# Side-chain swaps in a minibinder against a PIN domain protein

The target was a PIN domain-containing protein from the TACK group.

Target sequence: MKRGEKMKKELAGNMVFDASVIVELLSATKRGKIVKEKLKSGELFAFTTELDITEALYILCRKIGFNNALTKINALKRSGYIEIFEISPLIETAALYKCSRAIALSDCFTLSLAKYLSSPALFAHKEEELLREMEKEPFDVEILFLDELV

Starting binder sequence: GGLTKEEHIEKKKEEIRKVKKEDPEEAVDLFVDYIRFVVDLGGASKKEKLKEIEKILKEFADVVDEFSKEDLELLYEKLEEIV

Co-folded model of the target and the binder:
């Protein structure tokens, strides 16, 4: 039966990173280190939006200061391990998510990119508002949580 | 989509070579940023960072050998800042 295969996912393949995953990666948390190793091995290929980059930058800025945060973000951008998408082709779908769902605008763009690429969206943690919306009505994109995969 | 480890490295080498044709100092900066991302191990000692840098320099030896003496000096100066 197919149920086991559909219910189990690995940290592998193409995934759209929410800002929370980028923060884990650039903060070198336990899970962030695993993400980096998977990127380096070629098991995982990351996509994200300019808004997710912006959010990761300001979250890191609050922790380590702007210059250090910018250095880490720029190193990621130039590493070749993540592809960053402009937001203009994502606007209509992101607006539809925001119109119908009580989640942050940046998450709507993350999910819009996931839909555009037919790839899962990866979040670091199960956030209450996102989980509530998933339970209310499933999203038309696959949503995965890093803390459940590793 | 996804690239193997070897394909990632080869793609990065070609990018460095392409940039080097236009601006060798920018190619050094590009390589330094790649190394910075790879060696950022969170709490890693200087010794651990140096070990990873040596591994990367071996993996990229063919590209490293193509830089001028002046650009290699710049590269090593910037890598010292990472450590």
């Amino acid at each position: 039966m197919k149920r086991g295969e559909k219910m189990k996912k690995e940290l592998a393949g193409n995934m759209v990173f929410d800002a929370s995953v980028i923060v884990e990666l650039l903060s070198a948390t336990k899970r962030g280190k695993i993400v980096k190793e998977k990127l380096k091995s070629g098991e995982l290929f990351a996509f994200t939006t300019e808004l997710d980059i912006t959010e990761a930058l300001y979250i890191l800025c609050r922790k380590i200061g702007f210059n250090n945060a910018l250095t880490k973000i720029n190193a990621l951008k130039r590493s070749g391990y993540i592809e960053i998408f402009e937001i203009s082709p994502l606007i209509e779908t992101a607006a539809l998510y925001k119109c119908s769902r009580a989640i942050a605008l940046s998450d709507c763009f993350t999910l819009s990119l996931a839909k555009y690429l037919s790839s899962p969206a990866l979040f670091a943690h199960k956030e209450e508002e996102l989980l509530r919306e998933m339970e209310k009505e499933p999203f038309d994109v696959e949503i995965l949580f890093l803390d459940e995969l590793v | 989509g996804g690239l193997t480890k070897e394909e990632h490295i080869e793609k990065k080498k070609e990018e460095i070579r392409k940039v080097k044709k236009e601006d060798p100092e920018e190619a050094v900066d590009l390589f330094v940023d790649y190394i910075r991302f790879v060696v950022d191990l969170g709490g890693a000692s200087k010794k651990e960072k140096l070990k990873e840098i040596e591994k990367i320099l071996k993996e990229f030896a063919d590209v490293v050998d193509e830089f001028s003496k002046e650009d290699l000096e710049l590269l090593y100066e910037k890598l010292e800042e990472i450590v």

All structures and binding outcomes described here were predicted by computation, and none was measured in an assay.

## Lys5→Leu/Tyr34→Met

With Lys5→Leu/Tyr34→Met in the binder, affinity was predicted to fall far below that of the starting design, which remained the reference. Lys5, in helix 1, had rested against target Ser41. Tyr34, in helix 2, had contacted target Ser79 and Tyr81, hydrogen-bonding to the latter. The mutant could not be placed reliably, so the missing aromatic ring was only a possible cause.

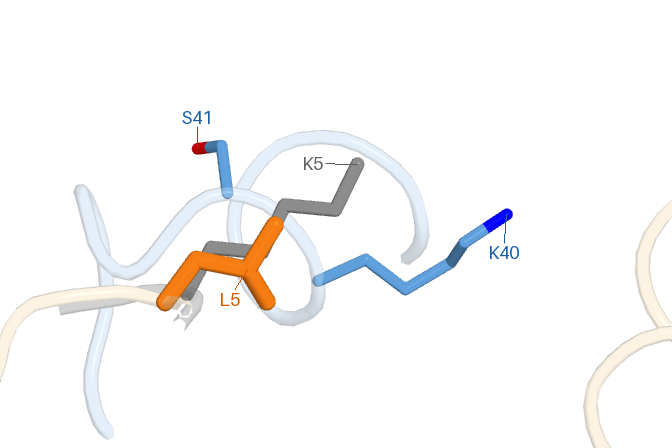
Lys5→Leu is overlaid on the earlier pose near target Lys40 and Ser41, with the old side chain gray, the new one orange and target residues blue. Throughout, dashed lines are the polar contacts of just the one model drawn; the description keeps to bonds found in a majority of the models.

## Arg36→Phe/Asp62→Glu

Arg36→Phe/Asp62→Glu was computed to be a better binder and became the reference. Arg36, in helix 2, had lain against target Thr71 and Ala75; phenylalanine kept both and added Lys72. A neutral ring plausibly suited that lysine's neighbourhood better than a positive charge did. Binder position 62, in helix 3, made no lasting contact with either side chain, although its contribution was not isolated.

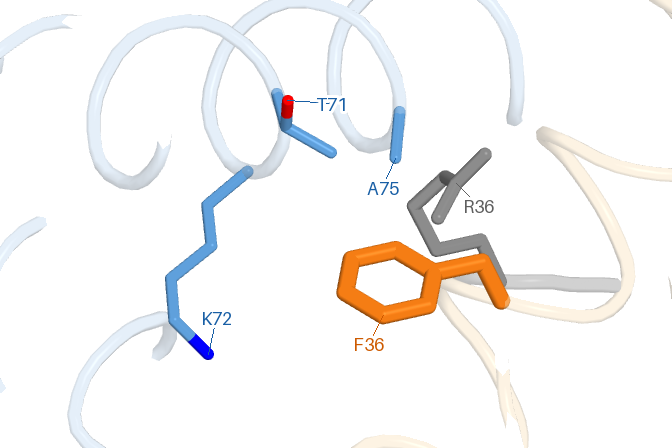
Arg36→Phe is shown beside target Thr71, Lys72 and Ala75.

## Lys12→Tyr/Phe37→Trp

The sequence containing Lys12→Tyr/Phe37→Trp was modelled as binding far more loosely and was dropped. Tyr12 preserved a hydrogen bond to the backbone of target Arg78 and added contact with Ser79. Trp37 retained most of phenylalanine's target partners but exchanged Leu25 and Leu26 for Lys40, while binder Tyr34 lost its contacts. The larger indole may have fitted poorly and disturbed its neighbours.

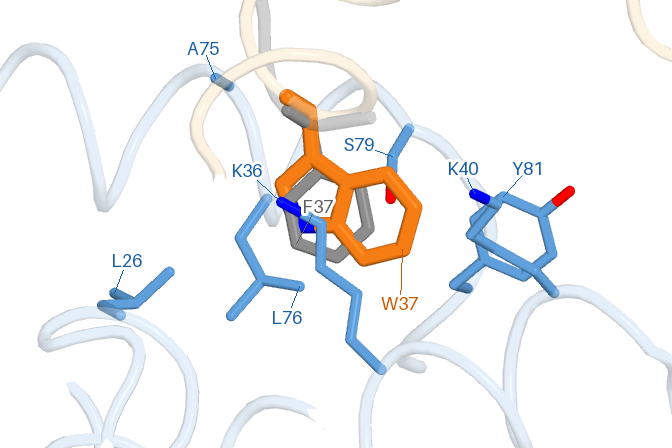
Phe37→Trp is shown among target Leu26, Lys36, Lys40, Ala75, Leu76, Ser79 and Tyr81.

## Gly1→Asn/Lys5→Pro/Asp29→Ser

The Gly1→Asn/Lys5→Pro/Asp29→Ser mutant differed little from the reference in predicted binding and was not adopted. Asn1 only grazed the target, and Pro5 met target Ser41 as lysine had. Ser29 gained a hydrogen bond to target Arg78, and the backbone of binder Gly42 gained one to target Lys33. Binder Tyr34, however, parted from target Tyr81, so gains and losses may have cancelled.

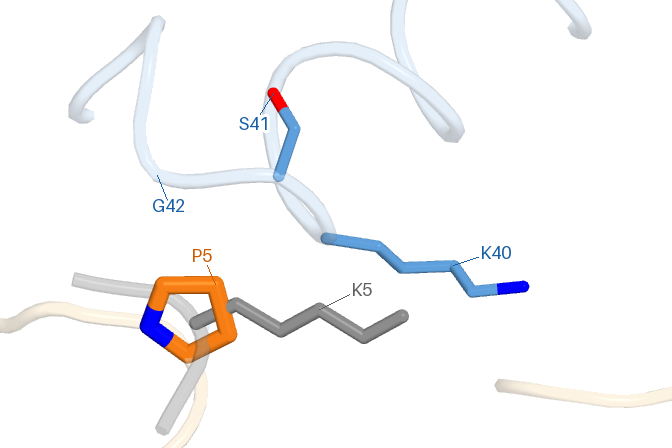
Lys5→Pro is shown near target Lys40, Ser41 and Gly42.

## Lys5→Pro/Lys12→Met/Leu41→Gln

The affinity of Lys5→Pro/Lys12→Met/Leu41→Gln was estimated to be higher, making it the new reference. Pro5 maintained contact with target Ser41, Met12 gave up the hydrogen bond to the backbone of target Arg78, and binder loop position 41 stayed peripheral. Binder Asp33 gained contact with target Ala75, while Tyr34 lost target Tyr81. These contacts did not readily explain the improvement.

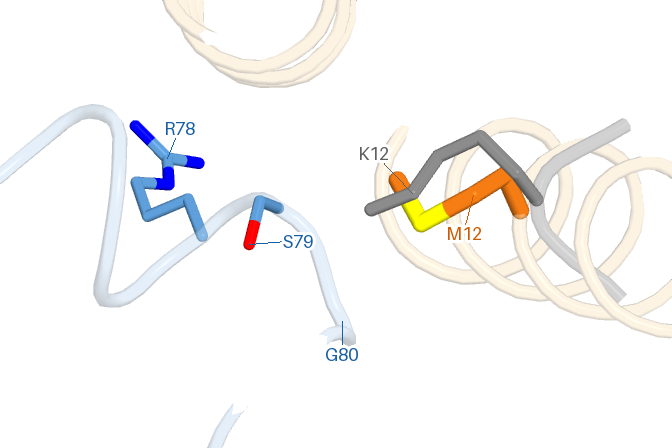
Lys12→Met is shown beside target Arg78, Ser79 and Gly80.

## Gly1→Ala/Glu26→Leu

Checked in silico, Gly1→Ala/Glu26→Leu looked like a downgrade, and the reference stood. Alanine, like glycine, merely brushed target Asn14. Leucine could not replace the salt bridge from Glu26, in helix 2, to target Arg78, and binder Asp33 lost contact with target Ala75. The broken charge pair seemed the likelier cause.

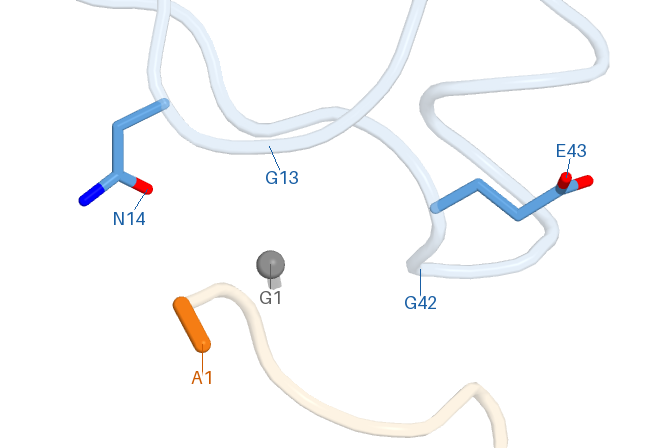
Gly1→Ala is shown near target Gly13, Asn14, Gly42 and Glu43.

## Asp33→Glu/Phe37→Gln

With Asp33→Glu/Phe37→Gln, affinity was expected to drop sharply, and neither swap was kept. Asp33 had formed a salt bridge with target Arg78, while Phe37 had nestled among target Leu25, Lys36, Ala75, Leu76, Ser79 and Tyr81. No dependable bound structure emerged, but a polar amide was probably a poor substitute for a ring in that largely nonpolar setting.

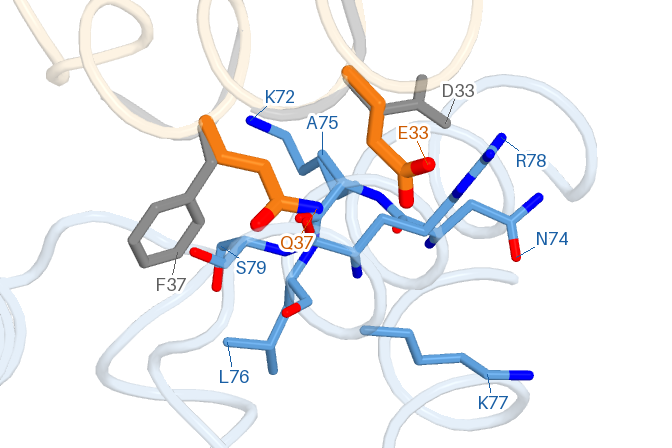
Asp33→Glu/Phe37→Gln is overlaid on the earlier pose near target Lys72, Ala75, Leu76, Arg78 and Ser79.

## Asp33→Leu/Phe37→Glu

The prediction for Asp33→Leu/Phe37→Glu was a much worse binder, leaving the reference unchanged. The mutant's position on the target was uncertain. Leucine removed the charge that had paired with target Arg78, and glutamate in place of Phe37 would presumably have been costly to bury beside target Leu76.

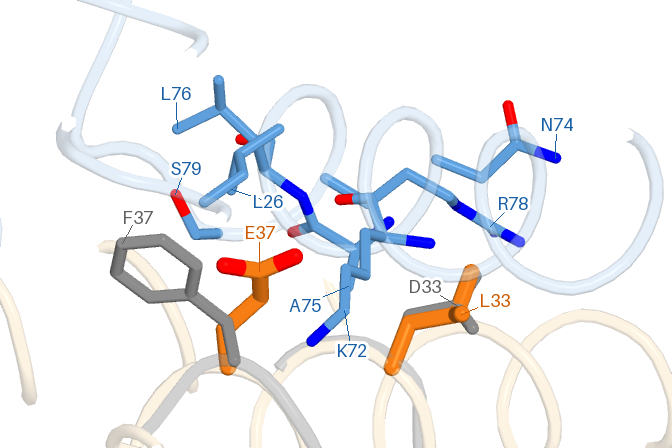
Asp33→Leu/Phe37→Glu is overlaid on the earlier pose near target Leu26, Ala75, Leu76, Arg78 and Ser79.

## Phe36→Tyr/Asp40→Ser/Gln41→Trp

The sequence containing Phe36→Tyr/Asp40→Ser/Gln41→Trp was predicted to bind much more loosely and was set aside. Tyr36 kept phenylalanine's partners, and Trp41 remained at the margin. In the binder's loop, Ser40 preserved a backbone hydrogen bond to target Lys36 but lost aspartate's salt bridge to target Lys72. That loss may have mattered, as may the added hydroxyl on Tyr36.

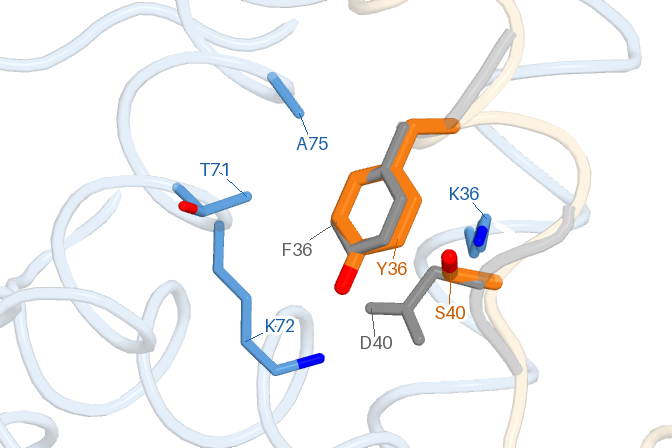
Phe36→Tyr/Asp40→Ser is shown with target Lys36, Thr71, Lys72 and Ala75.

## Asp33→Gln/Lys47→Glu

The Asp33→Gln/Lys47→Glu mutant was modelled as a stronger binder and became the reference. Gln33 still lay against target Arg78, with a hydrogen bond replacing the salt bridge, but left target Ala75. Binder Phe37 lost contact with target Leu25. Position 47, in the binder's helix 3, made no persistent contact before or after, though its new negative charge may have complemented this lysine-rich site from a distance. Neither swap could be credited alone.

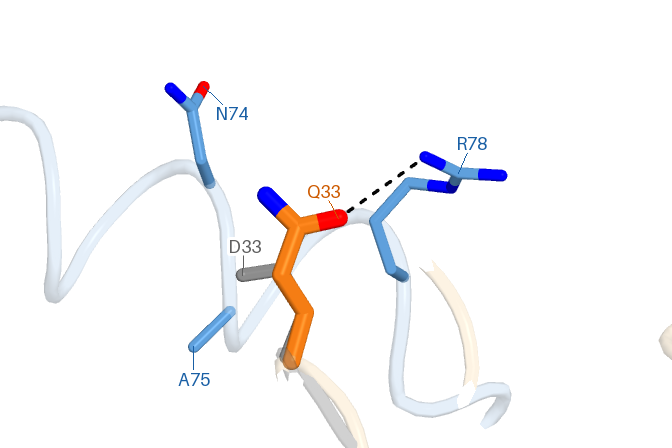
Asp33→Gln is shown beside target Asn74, Ala75 and Arg78.

## Leu30→Phe/Asp40→Gln

The affinity of Leu30→Phe/Asp40→Gln was estimated to be far below that of the reference, which was retained. Phe30 leaned on target Arg78 as leucine had, but Gln40 lost both the salt bridge to target Lys72 and the hydrogen bond to target Lys36. New contacts from binder Met12, Phe37 and Val38 apparently failed to compensate.

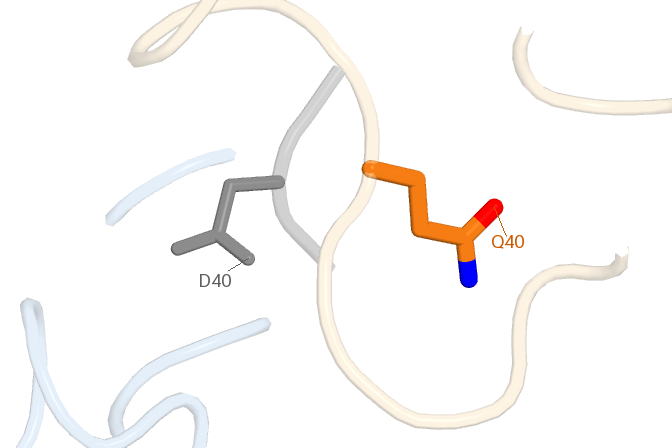
Asp40→Gln is shown with the old binder overlaid on the new pose and no target residue close enough to draw.

## Met12→Arg/Glu26→Met/Asp40→Asn

In the computation, Met12→Arg/Glu26→Met/Asp40→Asn looked like a large downgrade and was discarded. Arg12 stayed peripheral, and binder Gly2 lost a backbone hydrogen bond with target Gly42. Met26 and Asn40 forfeited the salt bridges to target Arg78 and Lys72, respectively. Asparagine preserved aspartate's approximate shape and its backbone bond to target Lys36, suggesting that the missing charges mattered.

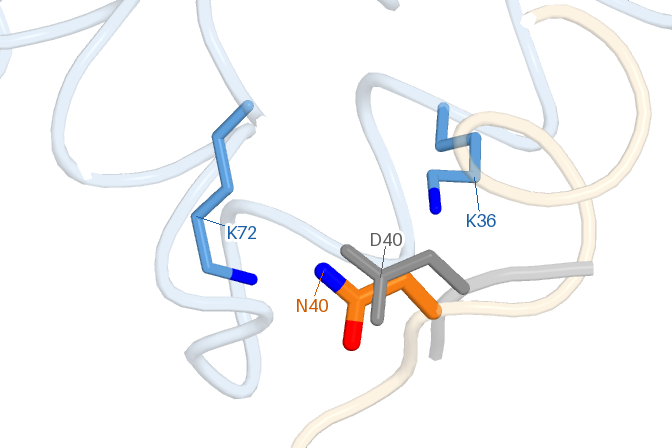
Asp40→Asn is shown with target Lys36 and Lys72.

## Leu3→Phe/Glu26→Arg/Phe36→Tyr

With Leu3→Phe/Glu26→Arg/Phe36→Tyr, predicted affinity fell steeply, so the reference held. Phe3 only skimmed the target, and Tyr36 retained the existing contacts. Arg26 lost the salt bridge to target Arg78, while binder Gln33 and Gly2 lost their hydrogen bonds. Repulsion between the arginines was a plausible contributor.

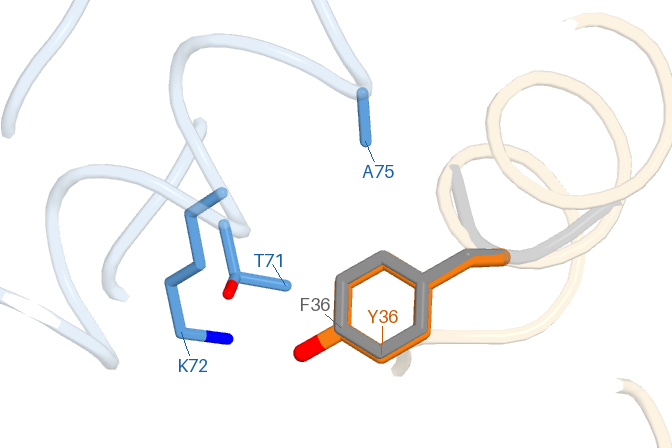
Phe36→Tyr is shown beside target Thr71, Lys72 and Ala75.

## Gly1→Arg/Leu3→Asp/Val38→Phe

Gly1→Arg/Leu3→Asp/Val38→Phe was computed to be a far worse binder and was not carried forward. Arg1 lost glycine's backbone hydrogen bond to target Asn14, Asp3 remained marginal, and binder Gly2 and Asp40 lost their backbone bonds too. Phe38 pressed against target Lys40 and Tyr81, whereas valine had scarcely reached the target. Its bulk may have shifted the binder, whose Lys55 now sat near the like charge of target Lys40.

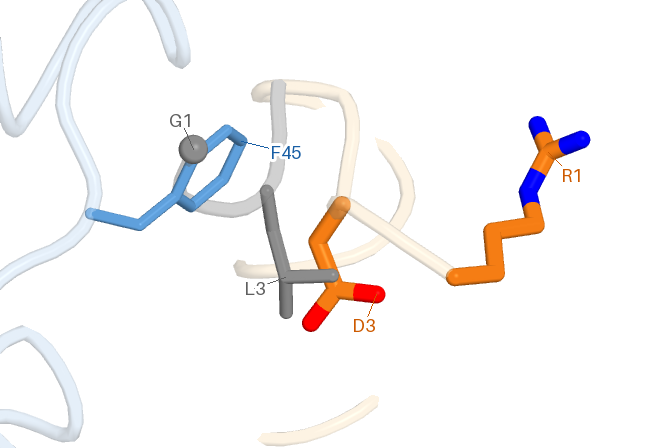
Gly1→Arg/Leu3→Asp is shown near target Phe45, with the old binder overlaid on the new pose.

## Phe36→Leu/Phe37→Trp

The sequence containing Phe36→Leu/Phe37→Trp was expected to bind far more loosely and was dropped. Leu36 reached target Ala75 but no longer Thr71 or Lys72. Trp37 kept all of phenylalanine's partners. Reduced coverage by leucine offered one explanation, although tryptophan's presence in another large predicted loss suggested that its size also played a part.

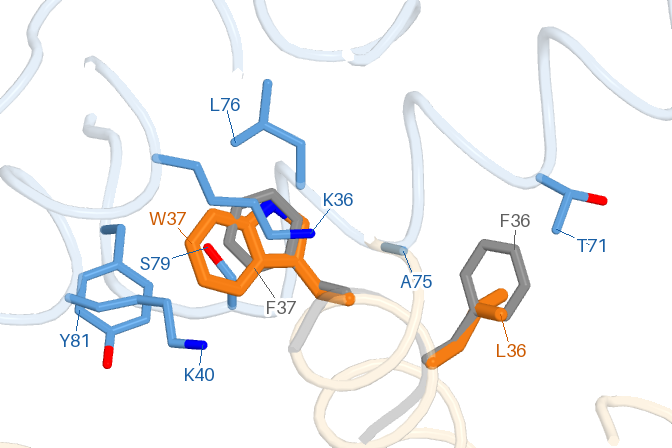
Phe36→Leu/Phe37→Trp is shown among target Lys36, Lys40, Thr71, Ala75, Leu76, Ser79 and Tyr81.

## Gly1→Ile/Gln33→Trp

The Gly1→Ile/Gln33→Trp mutant was a much weaker binder by prediction and did not replace the reference. Gly1 had hydrogen-bonded to target Asn14, and Gln33 to target Arg78. No trustworthy arrangement of the complex was found, so crowding of that arginine by tryptophan remained a conjecture.

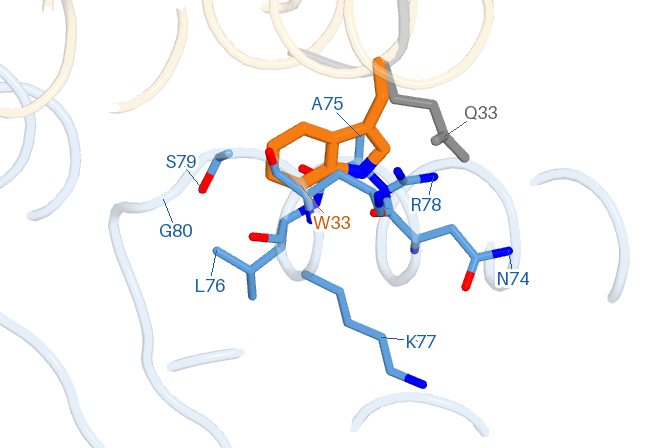
Gln33→Trp is overlaid on the earlier pose beside target Asn74 through Gly80.

## Met12→Phe/Leu30→Tyr

The affinity of Met12→Phe/Leu30→Tyr was estimated to be much lower, and the reference stayed. Phe12 made only glancing contact, like methionine, and Tyr30 still lay against target Arg78. However, binder Gln33 lost its hydrogen bond to that arginine, and Gly2 its bond to target Gly42. The larger rings may have disturbed the fit around the arginine.

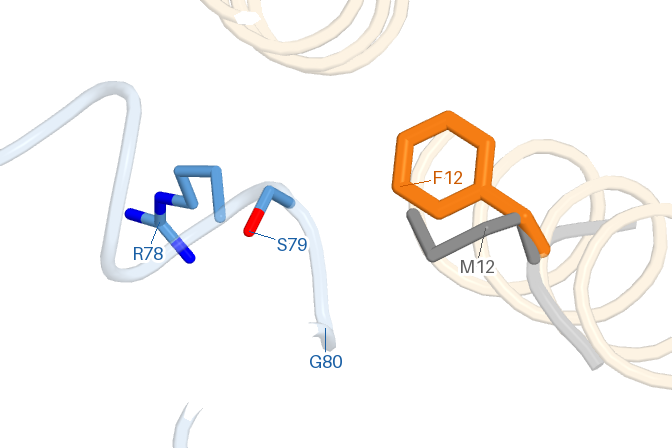
Met12→Phe is shown near target Arg78, Ser79 and Gly80.

## His8→Phe/Tyr34→Leu

Assessed in silico, His8→Phe/Tyr34→Leu looked like a severe downgrade and was not kept. His8, in helix 1, had hydrogen-bonded to the backbone of target Ser79 and contacted Gly80 and Tyr81, while Tyr34 had rested on that same serine. The mutant had no well-defined placement. Phenylalanine's lack of a hydrogen-bonding group and leucine's shorter reach were both possible causes.

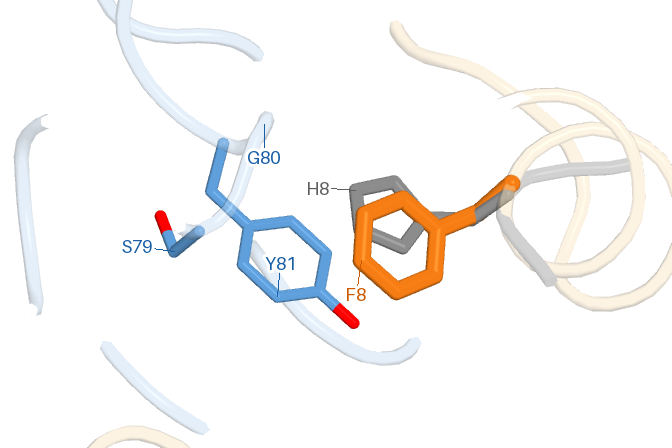
His8→Phe is overlaid on the earlier pose beside target Ser79, Gly80 and Tyr81.

## Lys5→Pro/Lys12→Met/Asp33→Gln/Arg36→Phe/Leu41→Gln/Lys47→Glu/Asp62→Glu

The best design overall was the reference established by Asp33→Gln/Lys47→Glu. With its seven accumulated swaps, it was predicted to bind far better than the starting design, through a confidently modelled interface.

Final binder sequence: GGLTPEEHIEKMKEEIRKVKKEDPEEAVDLFVQYIFFVVDQGGASKEEKLKEIEKILKEFAEVVDEFSKEDLELLYEKLEEIV

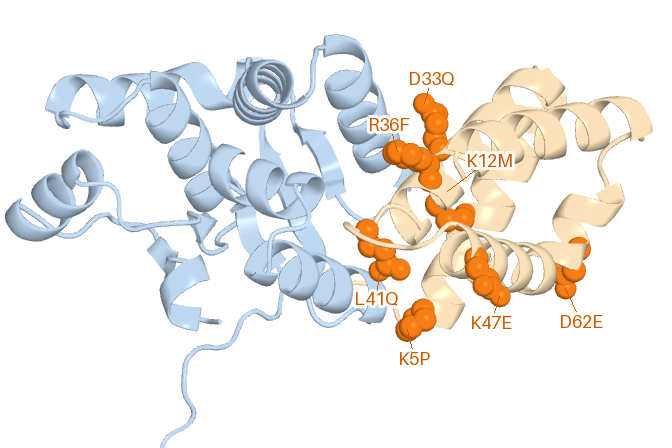
The whole final complex is shown with the target pale blue, the binder pale orange and side chains that differ from the start as orange spheres.

The predictions favored phenylalanine at binder positions 36 and 37, in helix 2. Phe36 covered target Thr71, Lys72 and Ala75, while Phe37 sat among target Lys36, Ala75, Leu76, Ser79 and Tyr81. Acidic residues flanked this core, with binder Glu26 pairing with target Arg78 and binder Asp40 with target Lys72. That arginine was also met by a moderately sized aliphatic residue, binder Leu30, and a polar one, Gln33.

Around the edge, the favored binder kept His8 and Tyr34 against target Ser79, Pro5 against target Ser41, and Glu52 paired with target Lys40. Its Gly1 and Gly2 supplied backbone hydrogen bonds.

Because swaps always came in groups, preferences at single positions remained inferences. Within that limit, the predictions argued against removing the binder's charges at 26 or 40, placing tyrosine or leucine at 36, putting tryptophan or a polar residue at 37, replacing His8 or Tyr34, and adding aromatic bulk at 12, 30, 33 or 38.